Client: The target is an aldehyde dehydrogenase from Bacteroidota, possibly a single domain: MSYDLVLWKRSSRTKTAMLKECFESIMEEKDHTAMEFFDEKTFFTDMETEFGTQQAQYFGEEIDNCPFLYETGKGDYGNWILFNLVWSDYQDTTSNIVAIAVKNGIMVYDPQRESVYGNRRPKKD

The starting nanobody, numbered sequentially along its chain, is: QLQLVESGGGLVQAGGSMRLSCAASRNIRRLLMGWHRQAPGKQRELVAKIYGNNIGYADSVKGRFTISRDNTKNTVYLQMNSLKVEDTAVYYCAARKNHRDPDYWGQGTQVTVSS

A model of the two together, with the target as the first chain:
Amino acid sequence: MSYDLVLWKRSSRTKTAMLKECFESIMEEKDHTAMEFFDEKTFFTDMETEFGTQQAQYFGEEIDNCPFLYETGKGDYGNWILFNLVWSDYQDTTSNIVAIAVKNGIMVYDPQRESVYGNRRPKKD
Amino acid sequence: QLQLVESGGGLVQAGGSMRLSCAASRNIRRLLMGWHRQAPGKQRELVAKIYGNNIGYADSVKGRFTISRDNTKNTVYLQMNSLKVEDTAVYYCAARKNHRDPDYWGQGTQVTVSS
Repeated sequence: MSYDLVLWKRSSRTKTAMLKECFESIMEEKDHTAMEFFDEKTFFTDMETEFGTQQAQYFGEEIDNCPFLYETGKGDYGNWILFNLVWSDYQDTTSNIVAIAVKNGIMVYDPQRESVYGNRRPKKD
Repeated sequence: QLQLVESGGGLVQAGGSMRLSCAASRNIRRLLMGWHRQAPGKQRELVAKIYGNNIGYADSVKGRFTISRDNTKNTVYLQMNSLKVEDTAVYYCAARKNHRDPDYWGQGTQVTVSS
């Protein structure tokens, strides 16, 4: 069983009700008009600093030492990152991913807990 | 219950090409998929892996083999080019939901490369 985290950049026009819609769209490999593009390169540079080299180094029997797997996608309105964490280790890994995501202006959605990190309601709302 | 069925193996001359397929009984999205092989008298080895858009290969097959997936068909492929006699093995498809979970295995398909 995996612990999933879904990362995307929300637009300033995103309403709370749209967060689950964005998540559901990403699960179908689609973006959502409430998303924006973000710089994956800077995010993954920060991830490498925290966790070291990721998936590509874990091959064969060494894959069991990997703290997570991930995949990325993009559409017309935004891009996203999906993390697949080891369930037994997820708490520390999640905390670090959230810190890096928030630093980079990226929202983190936790579908297991239906929790959101780095999400702020627009002031005009 | 996830079931994996390999196909596409057979006899091929050295220098030839062959494409293996692995049909899954369920959605393969967000699964770590891999091809392994076991040559006579040798241990089973990971040949290629794919998770989303992240792909890895054993050094012995880099530049010759290509792993790919079609999520709409729940199928993973292994395109094998420039085949060598050393590539002769039973090829197995494997899947796991998390990289620390046990693999689900297919039954294997024989690939024989003749000189």

Consultant: All structures and binding outcomes here are computed, not measured.

Client: What does the binder replacement R100Y do?

Consultant: Arg100, in CDR3, forms a salt bridge with target Asp89, touches Val86 and hydrogen-bonds to the Asp64 backbone. The variant is predicted to bind more weakly. Its pose is uncertain, but losing the positive charge may matter.

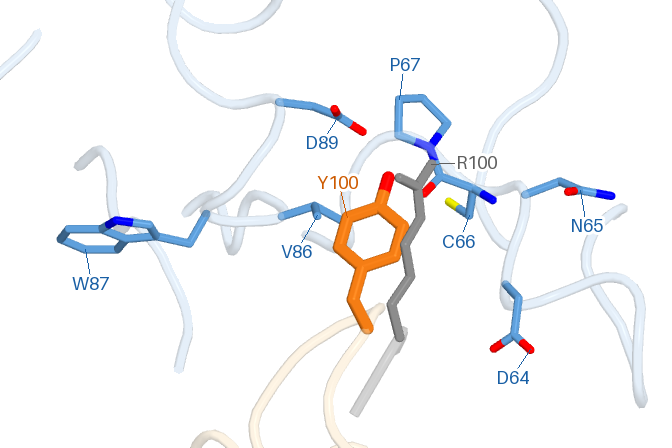
R100Y overlaid on the earlier pose near target Asp64, Val86 and Asp89, with the old side chain gray, the new one orange and target residues blue. Each close-up shows one of several predicted models, with close polar atoms joined by dashes; some don't hold up in repeat predictions, and the text doesn't count them.

Client: What about N53H, in CDR2?

Consultant: Asn53 hydrogen-bonds to the side chain and backbone of target Thr72. The modelled interaction gets much weaker. No reliable pose emerges; perhaps the larger ring cannot reproduce the amide's bonding geometry.

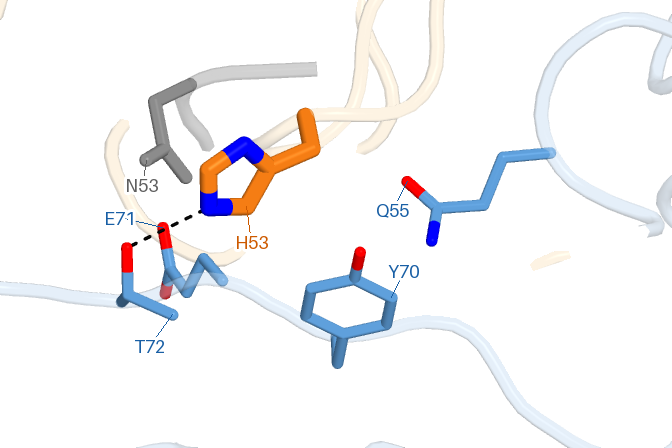
N53H beside target Glu71 and Thr72.

Client: And D101Q?

Consultant: Asp101, in CDR3, hydrogen-bonds to the backbone of target Met1. This replacement is predicted to weaken binding. Glutamine's placement is unclear, though a neutral amide may suit the target's amino terminus less than a carboxylate does.

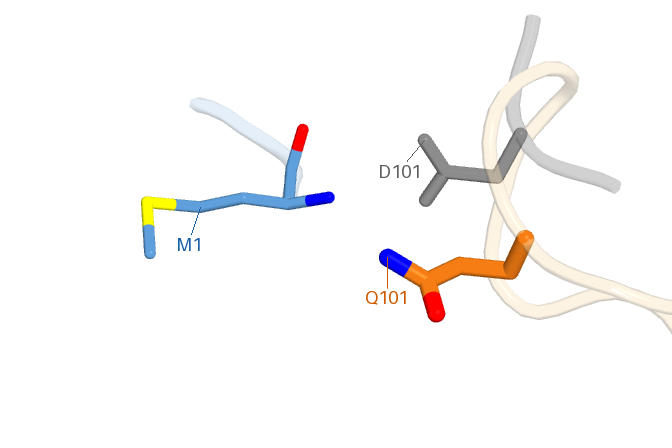
D101Q beside target Met1.

Client: How does N54P fare?

Consultant: Asn54, in CDR2, lies against target Gln55 and Tyr70, hydrogen-bonding to the latter's backbone. The modelled interaction gets weaker, with no dependable pose. Proline cannot donate a hydrogen bond and restricts the loop, either of which could contribute.

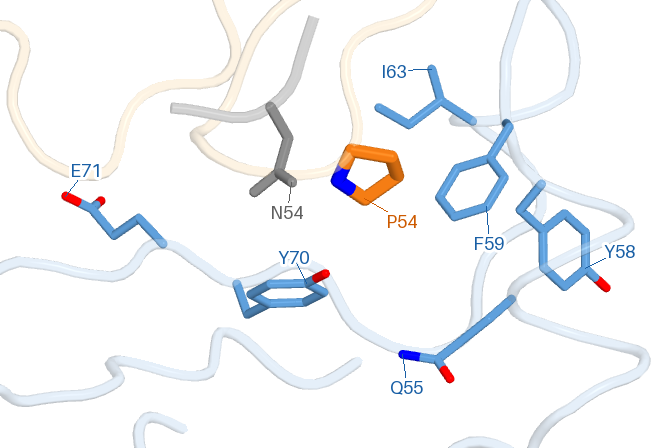
N54P near target Gln55 and Tyr70.

Client: And the pair N54L/D101G?

Consultant: The old residues bond to the target backbone at Tyr70 and Met1, respectively. Together the replacements are predicted to weaken binding, and the pose is unresolved. Both remove polar side chains, but neither can be blamed individually.

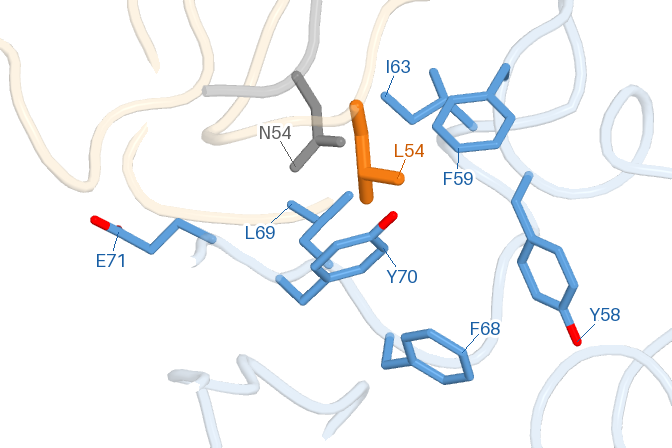
N54L near target Leu69 and Tyr70.

Client: What happens with Y51H?

Consultant: Tyr51, in CDR2, contacts target Leu69, Tyr70 and Glu71 and hydrogen-bonds to Asn84. This variant is predicted to bind much more weakly. Its contacts are uncertain, but the smaller, more polar histidine probably covers these strands poorly.

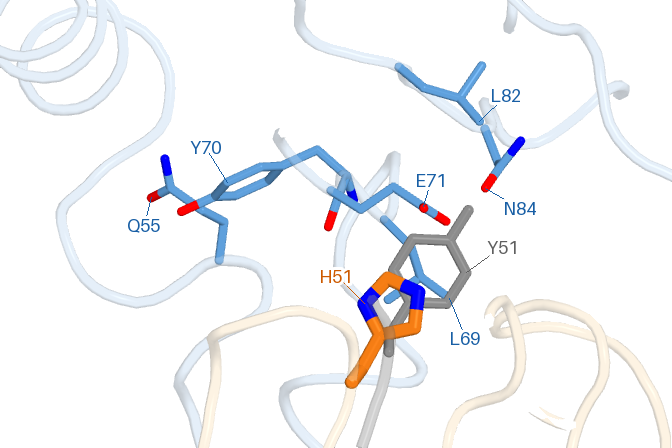
Y51H among target Leu69, Tyr70, Glu71 and Asn84.

Client: What about R100I?

Consultant: Arg100 again starts out touching target Asp64, Val86 and Asp89. The modelled interaction gets weaker, without a trustworthy pose. Like tyrosine, isoleucine offers hydrophobic surface where the nearby acids seem to prefer a cation.

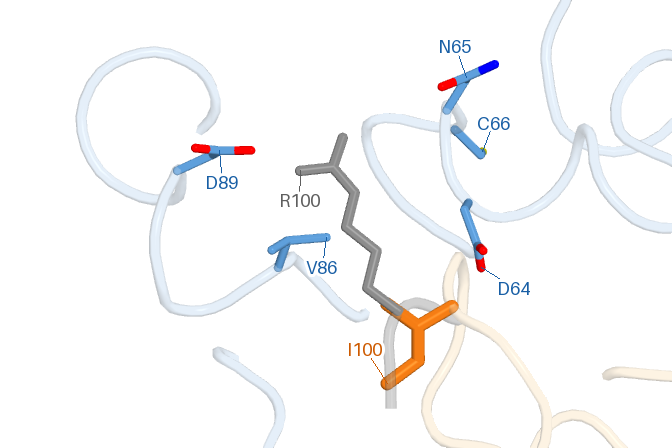
R100I overlaid on the earlier pose near target Asp64, Val86 and Asp89.

Client: And L32F, in CDR1?

Consultant: Leu32 rests against target Leu69. Phenylalanine is predicted to weaken binding greatly. It cannot be placed reliably; a rigid ring may simply be too bulky here.

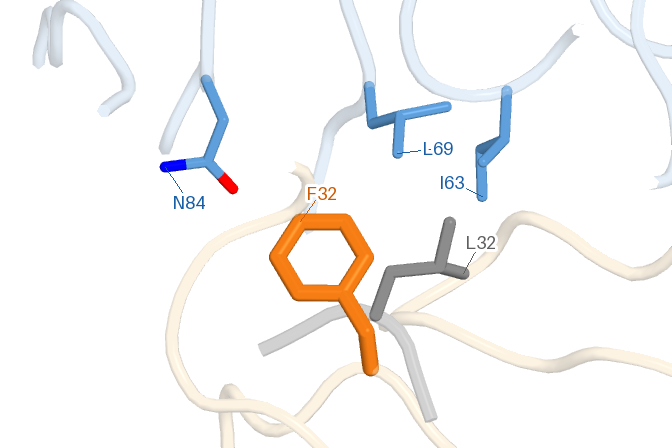
L32F near target Ile63, Leu69 and Asn84.

Client: How does L32R compare?

Consultant: It alters the same contact with target Leu69, and the modelled interaction gets much weaker than that of the incumbent, still the starting design. The pose is again uncertain. Together, these steps suggest a site suited to a modest aliphatic side chain.

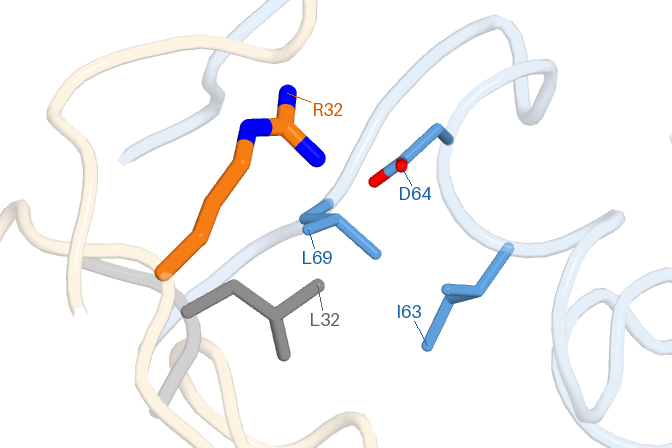
L32R near target Ile63, Asp64 and Leu69.

Client: What does N54Q do?

Consultant: Asn54 touches target Gln55 and bonds to the Tyr70 backbone. The variant is predicted to bind more tightly and becomes the incumbent. Gln54 lies against Tyr70 and hydrogen-bonds to it. Unlike proline or leucine, it keeps the amide, and its extra reach may improve the fit.

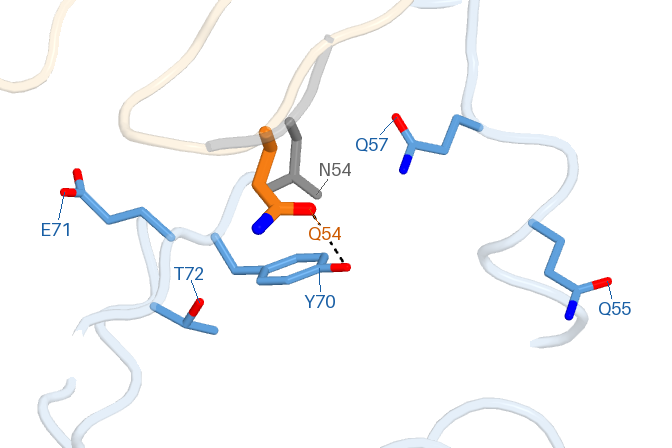
N54Q near target Gln55 and Tyr70.

Client: And K49Y/R96Y?

Consultant: Lys49, in CDR2, touches target Phe59 and bonds to the Tyr58 backbone; Arg96, in CDR3, forms a salt bridge with target Asp64. The modelled interaction gets stronger, so both replacements are kept.

The pose shifts: both tyrosines meet target Trp87, and Tyr49 also touches target Phe59 and Leu69. Binder Leu32 trades target Ile63 for Trp87, binder Arg30 gains polar contacts, and binder Tyr51 loses its hydrogen bond to target Asn84. Aromatic packing plausibly helps, though this step cannot apportion credit.

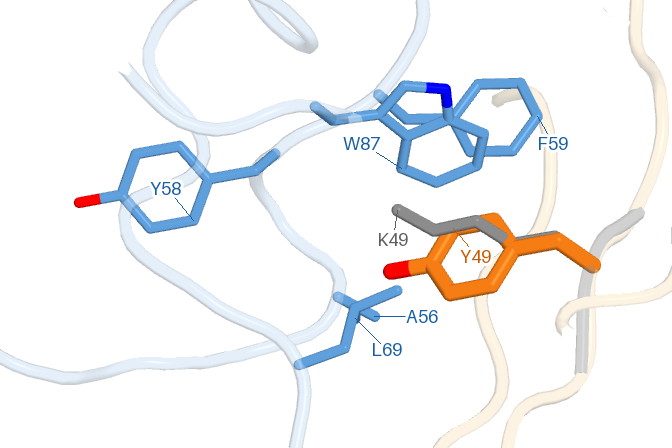
K49Y near target Phe59, Leu69 and Trp87, with the old binder overlaid on the new pose.

Client: How does R30I fare?

Consultant: Arg30, in CDR1, now pairs with target Glu71, bonds to the Ile26 backbone and touches Leu82. Isoleucine is predicted to strengthen binding and is carried forward. It contacts target Asp4, Phe23 and Met27. Binder Asn27 and Arg29 also gain contacts with Met27, while some contacts elsewhere disappear. Covering this largely nonpolar patch may outweigh the lost salt bridge.

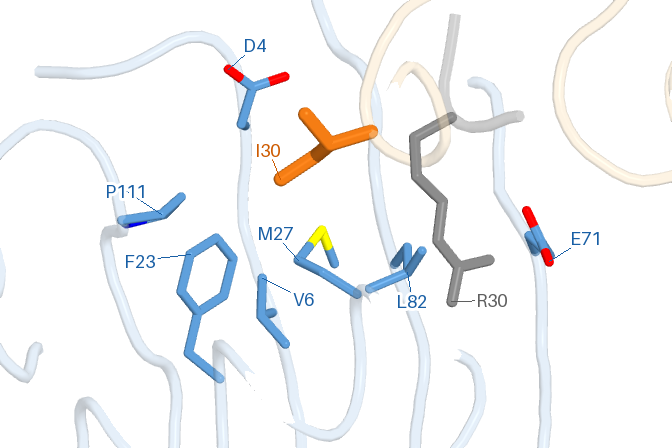
R30I among target Asp4, Phe23, Met27 and Glu71.

Client: What about R100N?

Consultant: In the incumbent, Arg100 forms a salt bridge with target Asp64 and both touches and hydrogen-bonds to Trp87. The variant is predicted to bind much more weakly. Its pose is unclear, but as with tyrosine and isoleucine, losing a long cationic side chain is the likely cost.

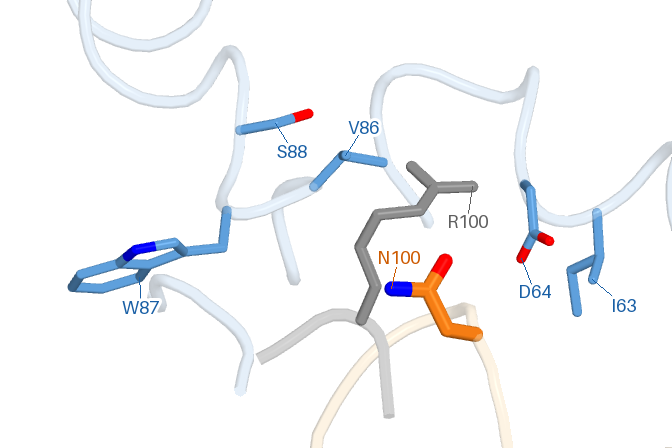
R100N near target Asp64 and Trp87.

Client: And the reversion Y49K?

Consultant: Tyr49 sits among target Tyr58, Phe59 and Trp87, bonding to the Tyr58 backbone. The modelled interaction gets much weaker, leaving no reliable pose. This isolates Tyr49 as important in the incumbent, probably because its ring fits that aromatic cluster.

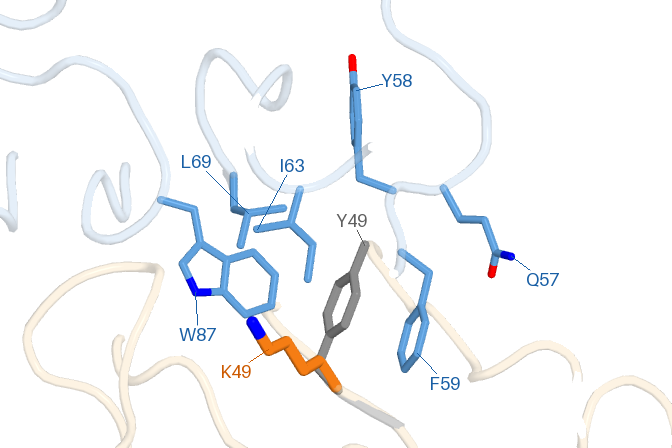
Y49K overlaid on the earlier pose near target Tyr58, Phe59 and Trp87.

Client: What does N27Y do?

Consultant: Asn27, in CDR1, hydrogen-bonds to target Glu28 and the Met27 backbone. Predicted binding is about the same, so the incumbent stays. Tyrosine leans against both residues, perhaps making up in packing for the lost bonds.

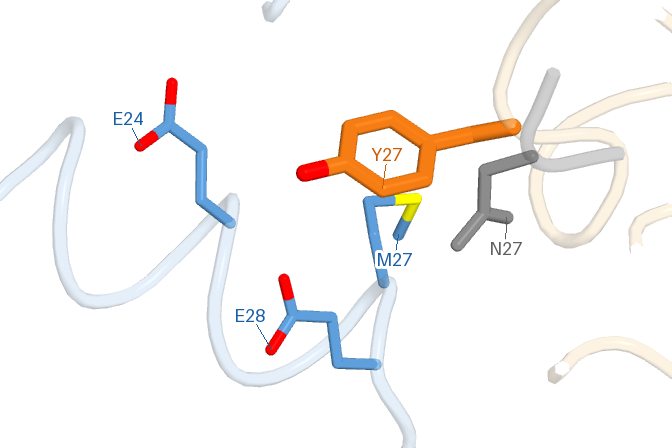
N27Y beside target Met27 and Glu28.

Client: And Q54I?

Consultant: Gln54 now contacts target Leu69 and Tyr70 and bonds to the Tyr70 backbone. The replacement is predicted to weaken binding sharply. Isoleucine touches both residues but loses the hydrogen bond, supporting the inference that this position needs a donor.

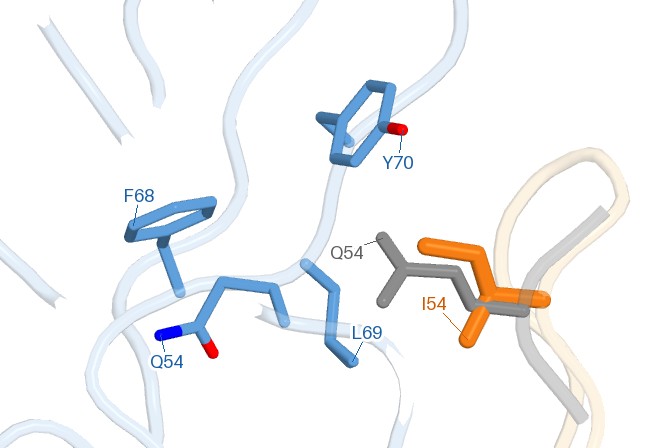
Q54I beside target Leu69 and Tyr70.

Client: How about A58S?

Consultant: Ala58, in CDR2, touches target Phe59. The modelled interaction is essentially unchanged, and alanine stays. Serine keeps the contact, suggesting that either small side chain fits.

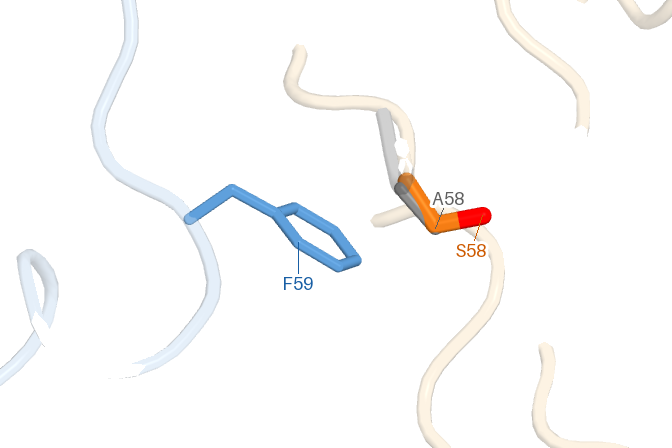
A58S beside target Phe59.

Client: What happens with Y49N?

Consultant: Tyr49 contacts the target's Tyr58, Phe59 and Trp87. With asparagine, the nanobody is predicted to bind much more weakly. The pose is uncertain, but as with lysine, hydrogen-bonding ability apparently cannot substitute for the ring.

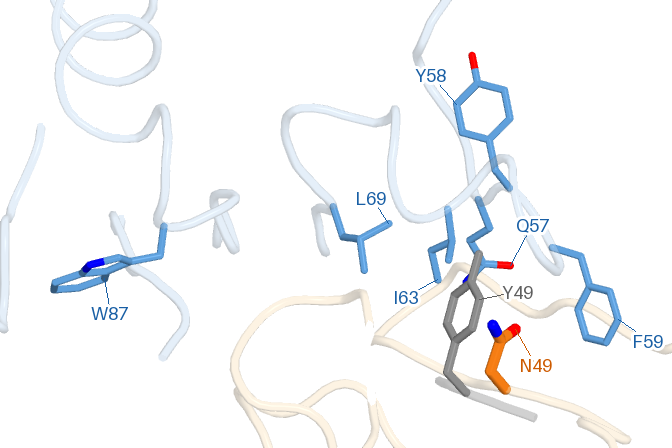
Y49N among target Tyr58, Phe59 and Trp87.

Client: And K97R?

Consultant: Lys97, in CDR3, only grazes target Tyr3, Asp4, Val86 and Gln112. The modelled interaction gets stronger, and the replacement is kept. Arg97 lies against target Asp4 and Gln112 and forms a salt bridge with Asp4. The charge is unchanged, so arginine's longer reach and broader tip probably explain the gain.

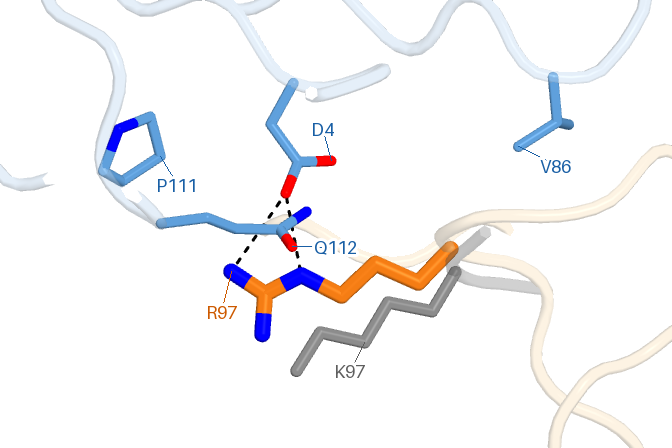
K97R near target Asp4 and Gln112.

Client: Which design is best overall?

Consultant: The one carrying R30I/K49Y/N54Q/R96Y/K97R, which is predicted to bind much more tightly than the start and has a confidently modelled interface: QLQLVESGGGLVQAGGSMRLSCAASRNIRILLMGWHRQAPGKQRELVAYIYGNQIGYADSVKGRFTISRDNTKNTVYLQMNSLKVEDTAVYYCAAYRNHRDPDYWGQGTQVTVSS

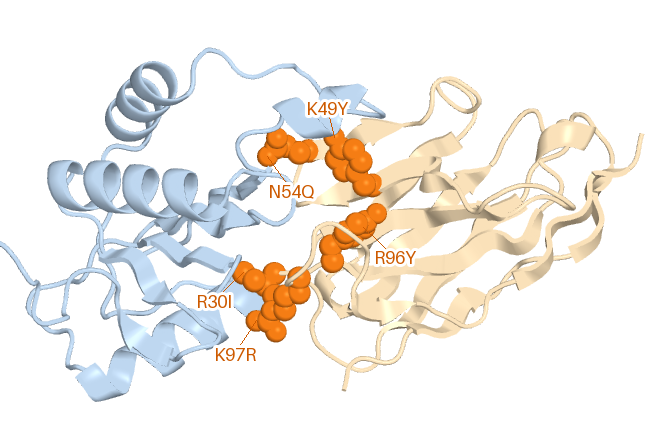
The final complex, with the target pale blue, the binder pale orange and side chains that differ from the start as orange spheres.

Client: What does this target want from a binder?

Consultant: The predictions favor an aromatic centre: binder Tyr49 against target Tyr58, Phe59 and Trp87, and binder Tyr51 across the strands bearing target Leu69 and Asn84. Binder Tyr96 also meets Trp87, though its own contribution is not isolated. Aliphatic side chains suit binder positions 30 and 32.

Around that centre, they favor glutamine at binder position 54, bonding to target Tyr70, and arginines at 97 and 100, paired with target Asp4 and Asp64. Binder positions 27 and 58 tolerate the replacements tried. The changes to avoid in the binder are losing the tyrosine at 49 or 51, adding bulk or charge at 32, putting histidine at 53, removing the amide at 54 and neutralizing 100.